Mutating a minibinder against a Flavobacteriales histidine phosphatase family protein

The starting design is a minibinder of 63 residues: MFREAAGGFEGLTAEEAMARLSDEAEDPRYAVGIRVVFRLYEEQKLSEEEALARLRELRERFR

Its target is a histidine phosphatase family protein from Flavobacteriales: MKKLILFRHGKSRWDEGLSDQFRSINDKGIERTHLSAKKLADILDFEPKHVFSSVATRAKETAEITKKIVFPDTTIQFEKELYTFSHLVLKNWIKSADNALDHLIIFGHNPAFTDIAYDLGSEFILNIPTSGVVWIEFDTDDWSEIIKGTTKHVILPKEL

The two are predicted to dock like this:
Amino acid sequence: MKKLILFRHGKSRWDEGLSDQFRSINDKGIERTHLSAKKLADILDFEPKHVFSSVATRAKETAEITKKIVFPDTTIQFEKELYTFSHLVLKNWIKSADNALDHLIIFGHNPAFTDIAYDLGSEFILNIPTSGVVWIEFDTDDWSEIIKGTTKHVILPKEL
Amino acid sequence: MFREAAGGFEGLTAEEAMARLSDEAEDPRYAVGIRVVFRLYEEQKLSEEEALARLRELRERFR
């Protein structure tokens, strides 16, 4: 069993005069991330040990908020390759993961996240909103063999 | 750019425009439209210029 959790970064600011990689999350992004993280903590049925994030500031900030609630003792691994909007790049990264890892919790970006949830999940998800979370499980021991999984949970922060 | 469609994407690559619009989009239909254009661009079914034009049209439609 392999578990994939996609956590889209929080809603972000446009008023900082910064390039895209360095835009920070706004107050709504902080609030909604707290709501999603609390719900994720409530539904987790395993110890979250393998956490990765895009290097984009908005993803880092989202991951750090979530860490305090969901995985306070786990080090977040920041990955340049996760700063991507392409589902092809993201899928290759996931399929290349170490098979010793039985789960991946990933903080990243649309449209890559929504495309992955569409391609690999079992539920039709029109769009993963900011601070949205999608949890997919695969009946395999090998990340390179994932094709279709079962969407176990979808967290939409505006519904909390 | 000899002609601007709506949207004001001058100087952006298709990837940069898509990233900006994906973070702006709250309407799910707008978000889906952006995703489809980018997927066609990555599959080389749209040129960068064609992708940018479609992104401008989508943004204008959902303003």
């Amino acid at each position: 069993m392999k578990k994939l959790i996609l956590f889209r970064h929080g809603k972000s600011r446009w008023d900082e005069g910064l390039s895209d990689q360095f835009r920070s999350i706004n107050d709504k992004g902080i609030e909604r991330t707290h709501l999603s993280a609390k719900k994720l903590a409530d539904i987790l049925d395993f110890e979250p040990k393998h956490v990765f994030s895009s290097v984009a500031t908005r993803a880092k900030e989202t991951a750090e908020i979530t860490k305090k609630i969901v995985f306070p003792d786990t080090t977040i691994q920041f990955e340049k390759e996760l700063y991507t909007f392409s589902h092809l790049v993201l899928k290759n990264w996931i399929k290349s993961a170490d098979n010793a890892l039985d789960h991946l919790i990933i903080f990243g970006h649309n449209p890559a996240f929504t495309d992955i949830a569409y391609d690999l999940g079992s539920e039709f998800i029109l769009n993963i909103p900011t601070s949205g979370v999608v949890w997919i499980e695969f009946d395999t021991d090998d990340w390179s063999e994932i094709i279709k999984g079962t969407t176990k949970h979808v967290i939409l922060p505006k519904e909390l | 750019m000899f002609r601007e469609a709506a949207g004001g994407f001058e100087g952006l690559t298709a990837e940069e425009a898509m990233a900006r619009l994906s973070d702006e989009a709250e309407d799910p239909r707008y978000a889906v439209g952006i995703r489809v254009v980018f997927r066609l661009y990555e599959e080389q079914k749209l040129s960068e210029e064609e992708a940018l034009a479609r992104l401008r049209e989508l943004r204008e439609r959902f303003r």

Nothing here has been measured at the bench; all structures and effects on binding are a model's predictions.

The binder lies against the target mainly through its second and third helices. On helix 2, M18 and A19 rest against target F85, while D23 forms salt bridges with target R8, R23 and R58. On helix 3, R35 pairs with target D115, R39 pairs with target D115 and D119, and F38 leans on target S86 and P111. Each variant is made from, and compared with, the best design so far, called the parent.

Q: What happens with F38→I, on the binder's third helix?

A: The variant is far less likely to bind, by the model. Phenylalanine lies against target S86 and P111, whereas the isoleucine variant cannot be placed reliably. A flat ring may suit this surface better than a branched side chain.

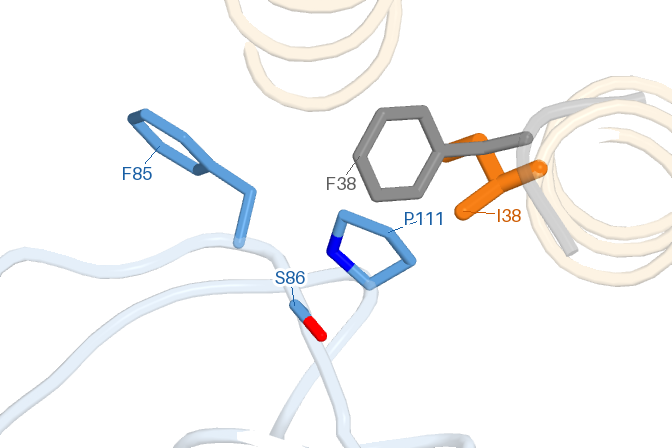
F38→I near target F85, S86 and P111, with the old side chain gray, the new one orange and target residues blue. Dashes in these pictures mark polar contacts in a single prediction; the discussion ignores those that don't recur across predictions.

Q: And R39→A, one position along?

A: This mutation is predicted to destabilize the complex. Arginine hydrogen-bonds to target H87 and bridges to target D115 and D119. Alanine reaches none of them, and the lost charge pairing is the likely cost.

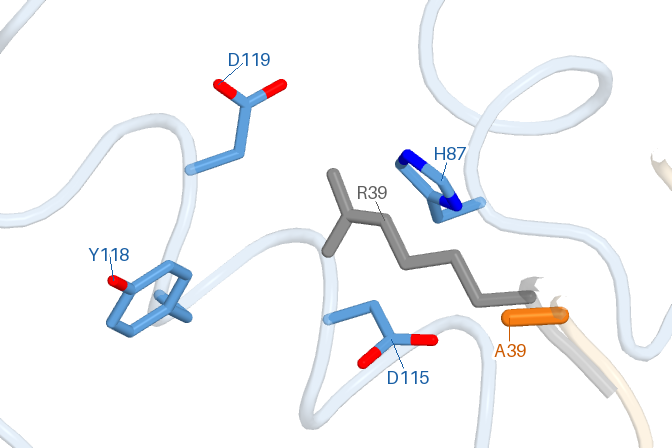
R39→A with target H87, D115, Y118 and D119.

Q: How does A19→E, on helix 2, fare?

A: It is inferior by the score. Alanine sits against target F85, but the glutamate variant has no dependable pose to inspect. Perhaps the site lacks room for a long, charged side chain.

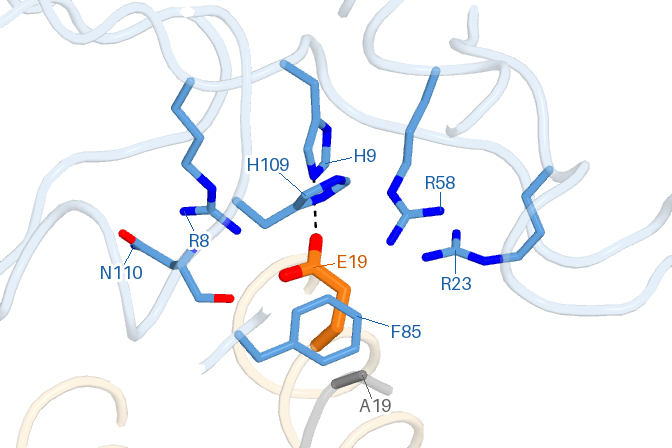
A19→E amid target residues including R8, R23, R58 and F85.

Q: What about A19→G at the same spot?

A: By the model, this variant is more likely to bind, and it becomes the parent. Glycine only grazes target F85, while binder S22 gains contact with target N110. Removing the methyl group may let the helix settle more comfortably against the target.

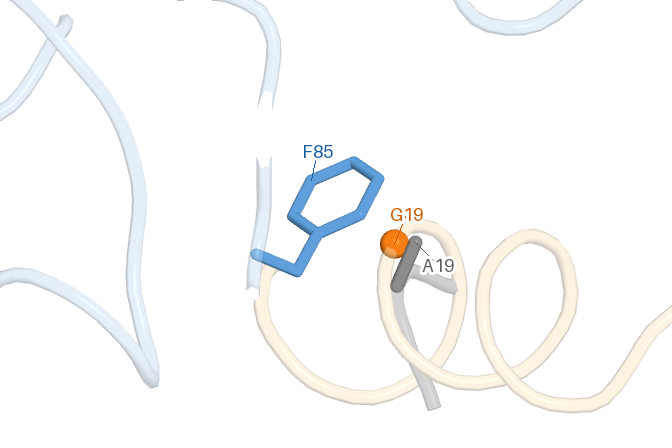
A19→G beside target F85.

Q: What does the charge reversal R39→E do?

A: It is predicted to destabilize the complex greatly. Arginine's contacts with target H87, D115 and D119 all vanish, and glutamate finds no lasting partner. The two aspartates presumably repel it.

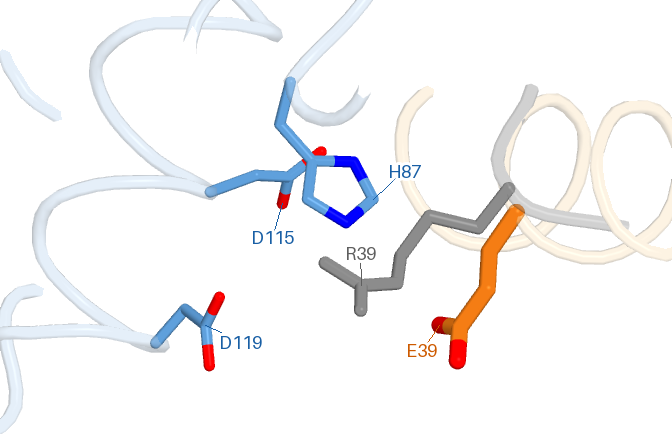
R39→E with target H87, D115 and D119.

Q: How does G33→A, within helix 3, compare?

A: It is superior by the score and joins G19 in the parent. Neither residue has a steady hold on the target. Elsewhere, binder F38 shifts from target F85 to P111, binder E26 loses its salt bridge to target K158, and binder E42 nears the like-charged target D115. These shifts do not clearly explain the gain; alanine may simply steady the helix.

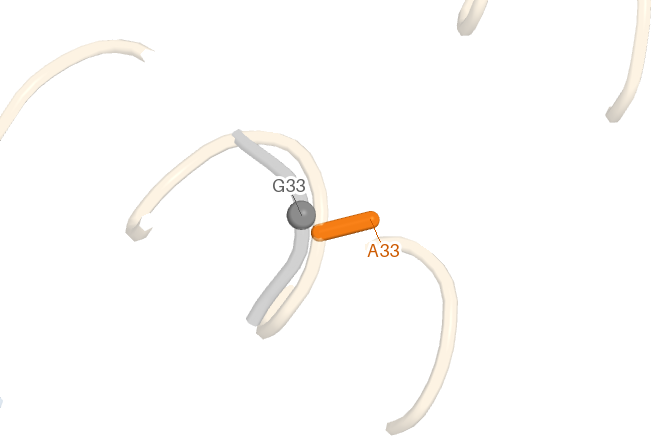
G33→A, with no target residue near enough to draw.

Q: What follows from adding a hydroxyl with F38→Y?

A: Binding becomes less likely, by the model. Tyrosine keeps the contact with target S86 but loses P111, and binder E15 loses a hydrogen bond to target T84. The ring seems better tolerated than isoleucine, though the hydroxyl may disturb its seating.

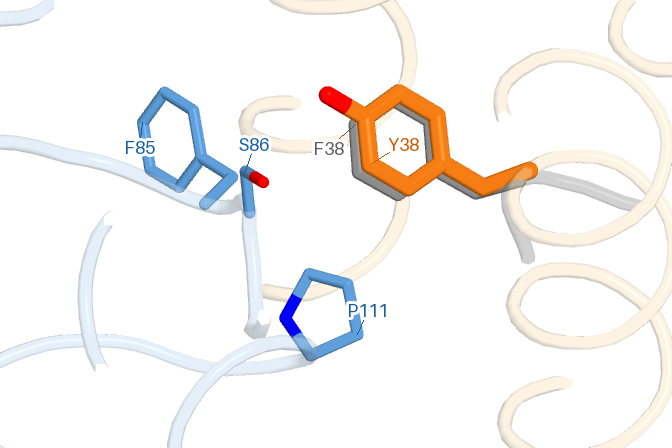
F38→Y near target F85, S86 and P111.

Q: How does R39→E behave now that the parent carries A33?

A: Again it is far inferior by the score. The salt bridges to target D115 and D119 are gone, as is the contact with target H87. The mutation at position 33 apparently does little to offset the charge mismatch.

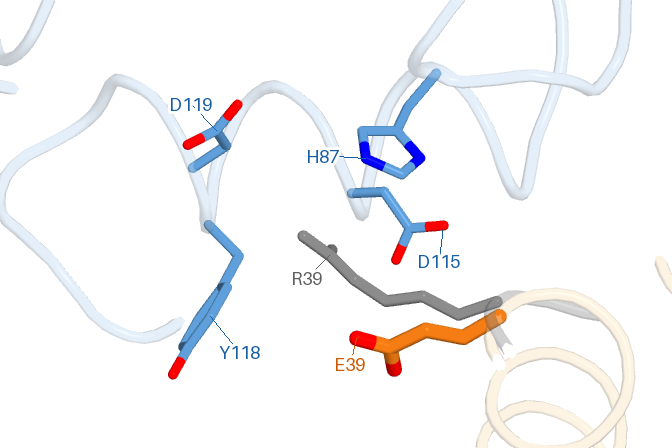
R39→E with target H87, D115, Y118 and D119.

Q: What comes of E15→L, on helix 2?

A: The model finds the variant less likely to bind. In the parent, glutamate hydrogen-bonds to target T84 and to the backbone of target F85, and also rests against that phenylalanine. Leucine's side chain cannot form such bonds and merely brushes F85, suggesting that this site rewards a polar group.

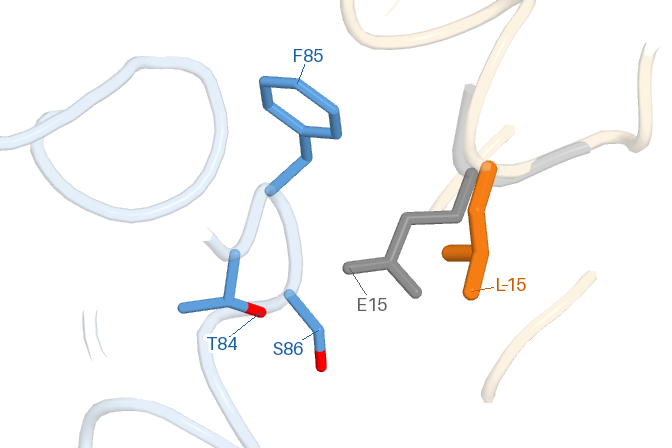
E15→L beside target T84, F85 and S86.

Q: What if position 39 turns hydrophobic, with R39→I?

A: A large destabilization of the complex is predicted. Isoleucine scarcely reaches target D115 and replaces neither of arginine's salt bridges, while binder F38 comes off target P111. A greasy side chain probably has little to offer the acidic patch.

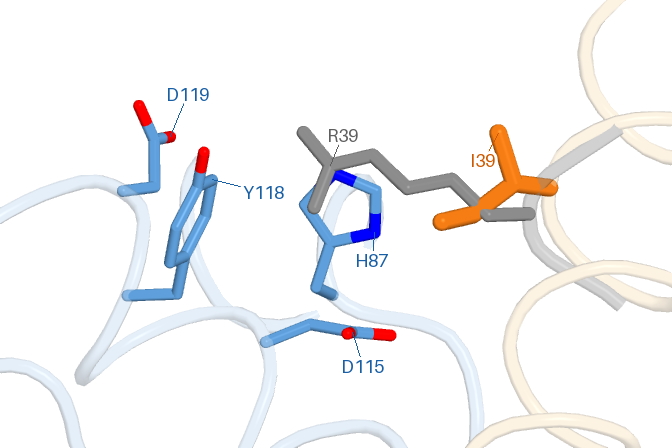
R39→I with target H87, D115, Y118 and D119.

Q: One helical turn earlier, what is the effect of R35→Q?

A: By the score, it is inferior to the parent. Glutamine preserves arginine's packing against target P111 and T114 but gives up target D115, salt bridge included. Binder P28 also leaves target L126. Packing alone seems to do only part of this position's job.

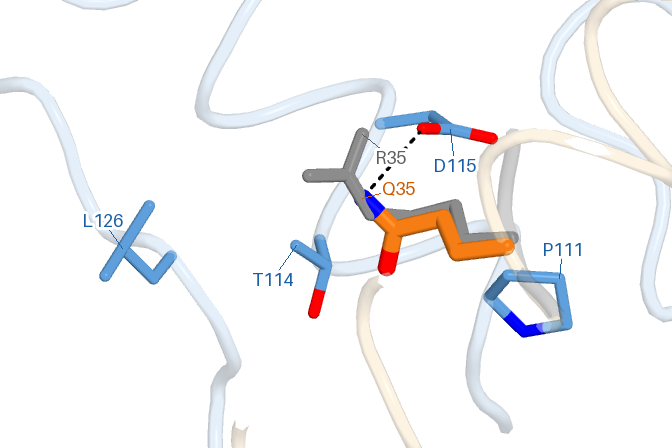
R35→Q near target P111, T114, D115 and L126.

Q: Where does R39→H stand?

A: It is less likely to bind than the parent, by the model. Histidine touches target D115 and hydrogen-bonds to it, but the salt bridges to target D115 and D119 are lost. Being shorter and mostly uncharged, it is probably only a partial substitute for arginine.

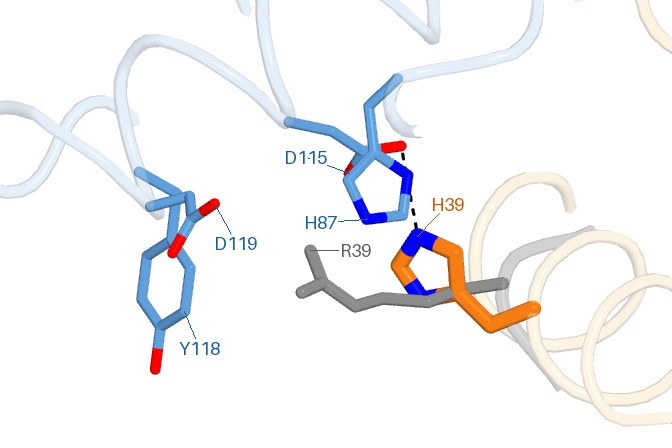
R39→H with target H87, D115, Y118 and D119.

Q: What does an aromatic side chain do in R35→W?

A: The result is far inferior by the score. Tryptophan hydrogen-bonds to target D115 and reaches target Y118, yet it gives up the salt bridge and the packing on target P111 and T114. The new contacts appear to be worth much less than the old.

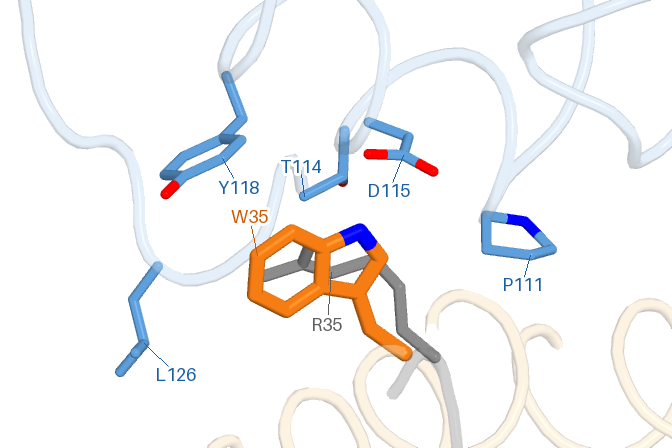
R35→W among target P111, T114, D115, Y118 and L126.

Q: And R35→D?

A: The model makes binding much less likely. Aspartate still touches target P111, but it loses target T114 and sets a negative charge beside target D115. An attraction has presumably become a repulsion.

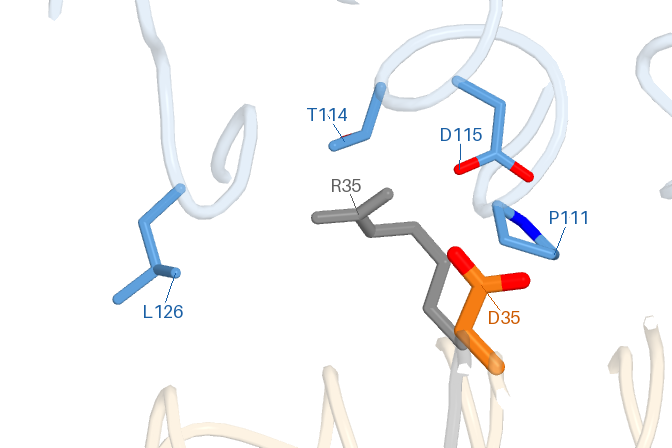
R35→D near target P111, T114, D115 and L126.

Q: Back on helix 2, how does M18→V turn out?

A: It is predicted to stabilize the complex, and V18 is carried forward with G19 and A33. Valine rests on target P111 just as methionine does, while binder F38 loses its own contact there. The contacts leave the gain unexplained, although a shorter side chain may sacrifice less freedom on binding.

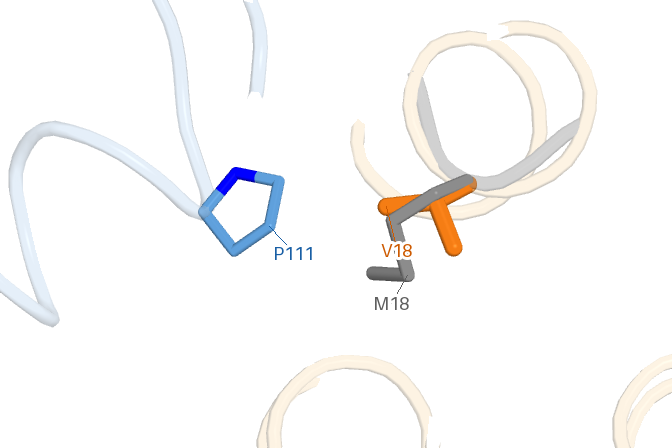
M18→V beside target P111.

Q: What about R3→L, on helix 1?

A: The variant is about level by the score, so the parent keeps R3. Neither arginine nor leucine engages the target consistently, which fits the lack of change.

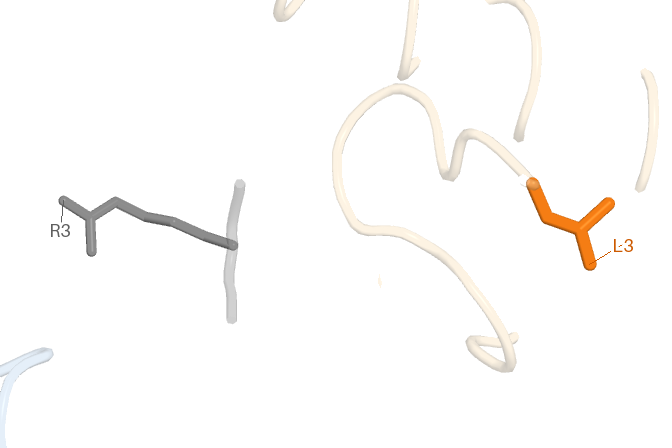
R3→L, with the old binder overlaid on the new pose and no target residue close enough to show.

Q: With V18 and A33 in place, what does G19→A do?

A: Restoring alanine is predicted to destabilize the complex. Both it and binder F38 now lie against target F85, but binder E15 loses its hydrogen bond to target T84. The methyl group may prop the helix out of position, so added contact need not mean a better fit.

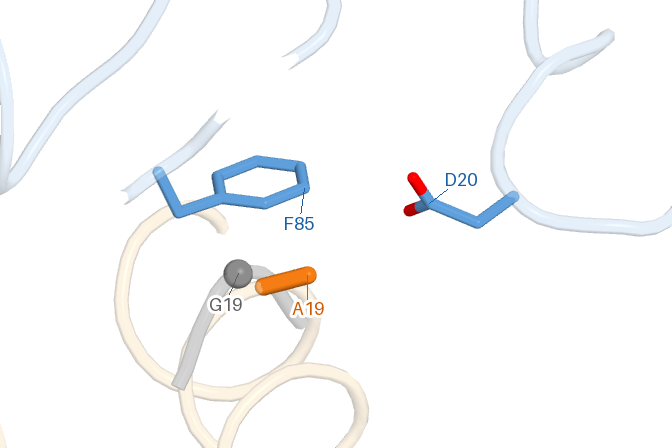
G19→A with target D20 and F85.

Q: What happens when E42→K reverses a charge on helix 3?

A: The variant is inferior by the score. Although glutamate sits near the like-charged target D115, it hydrogen-bonds to target S86 and H87 and packs against target S86 and L88. Lysine retains only the bond to H87. That local fit seems to outweigh any relief from repulsion.

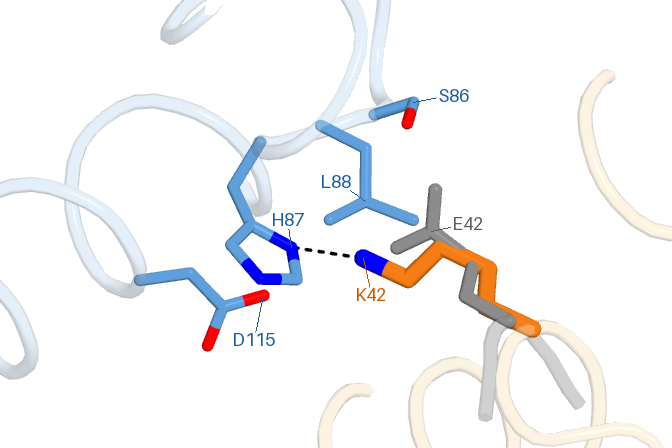
E42→K near target S86, H87, L88 and D115.

The best design overall carries M18→V, A19→G and G33→A. By the model it is far more likely to bind than the starting design, and its interface is predicted with confidence.

Its sequence is: MFREAAGGFEGLTAEEAVGRLSDEAEDPRYAVAIRVVFRLYEEQKLSEEEALARLRELRERFR

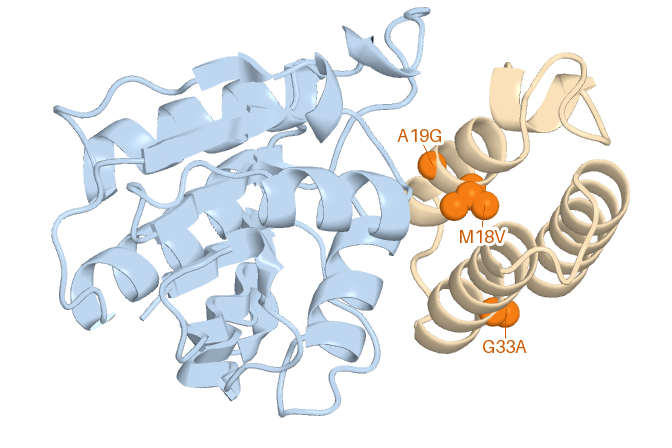
The whole final complex, with the target pale blue, the binder pale orange and side chains that differ from the start as orange spheres.

The predictions favor a binder that meets the target's acidic patch with long, positive side chains: R35 against target P111, T114 and D115, and R39 against target H87, D115 and D119. Every replacement tried at either position fares worse, especially the acidic ones, tryptophan at 35 and isoleucine at 39.

Around target residues T84 to L88, they favor hydrogen-bonding glutamates at binder positions 15 and 42, phenylalanine over tyrosine or isoleucine at 38, and glycine at 19. Valine is preferred to methionine at 18, against target P111, and alanine to glycine at 33, out of direct contact. Binder D23 still pairs with target R8, R23 and R58 in the final design, though no variant tests its importance. The changes to avoid, by the model, are removing either interface arginine, adding a side chain at 19, and trading the glutamates' hydrogen bonds for a leucine at 15 or a lysine at 42.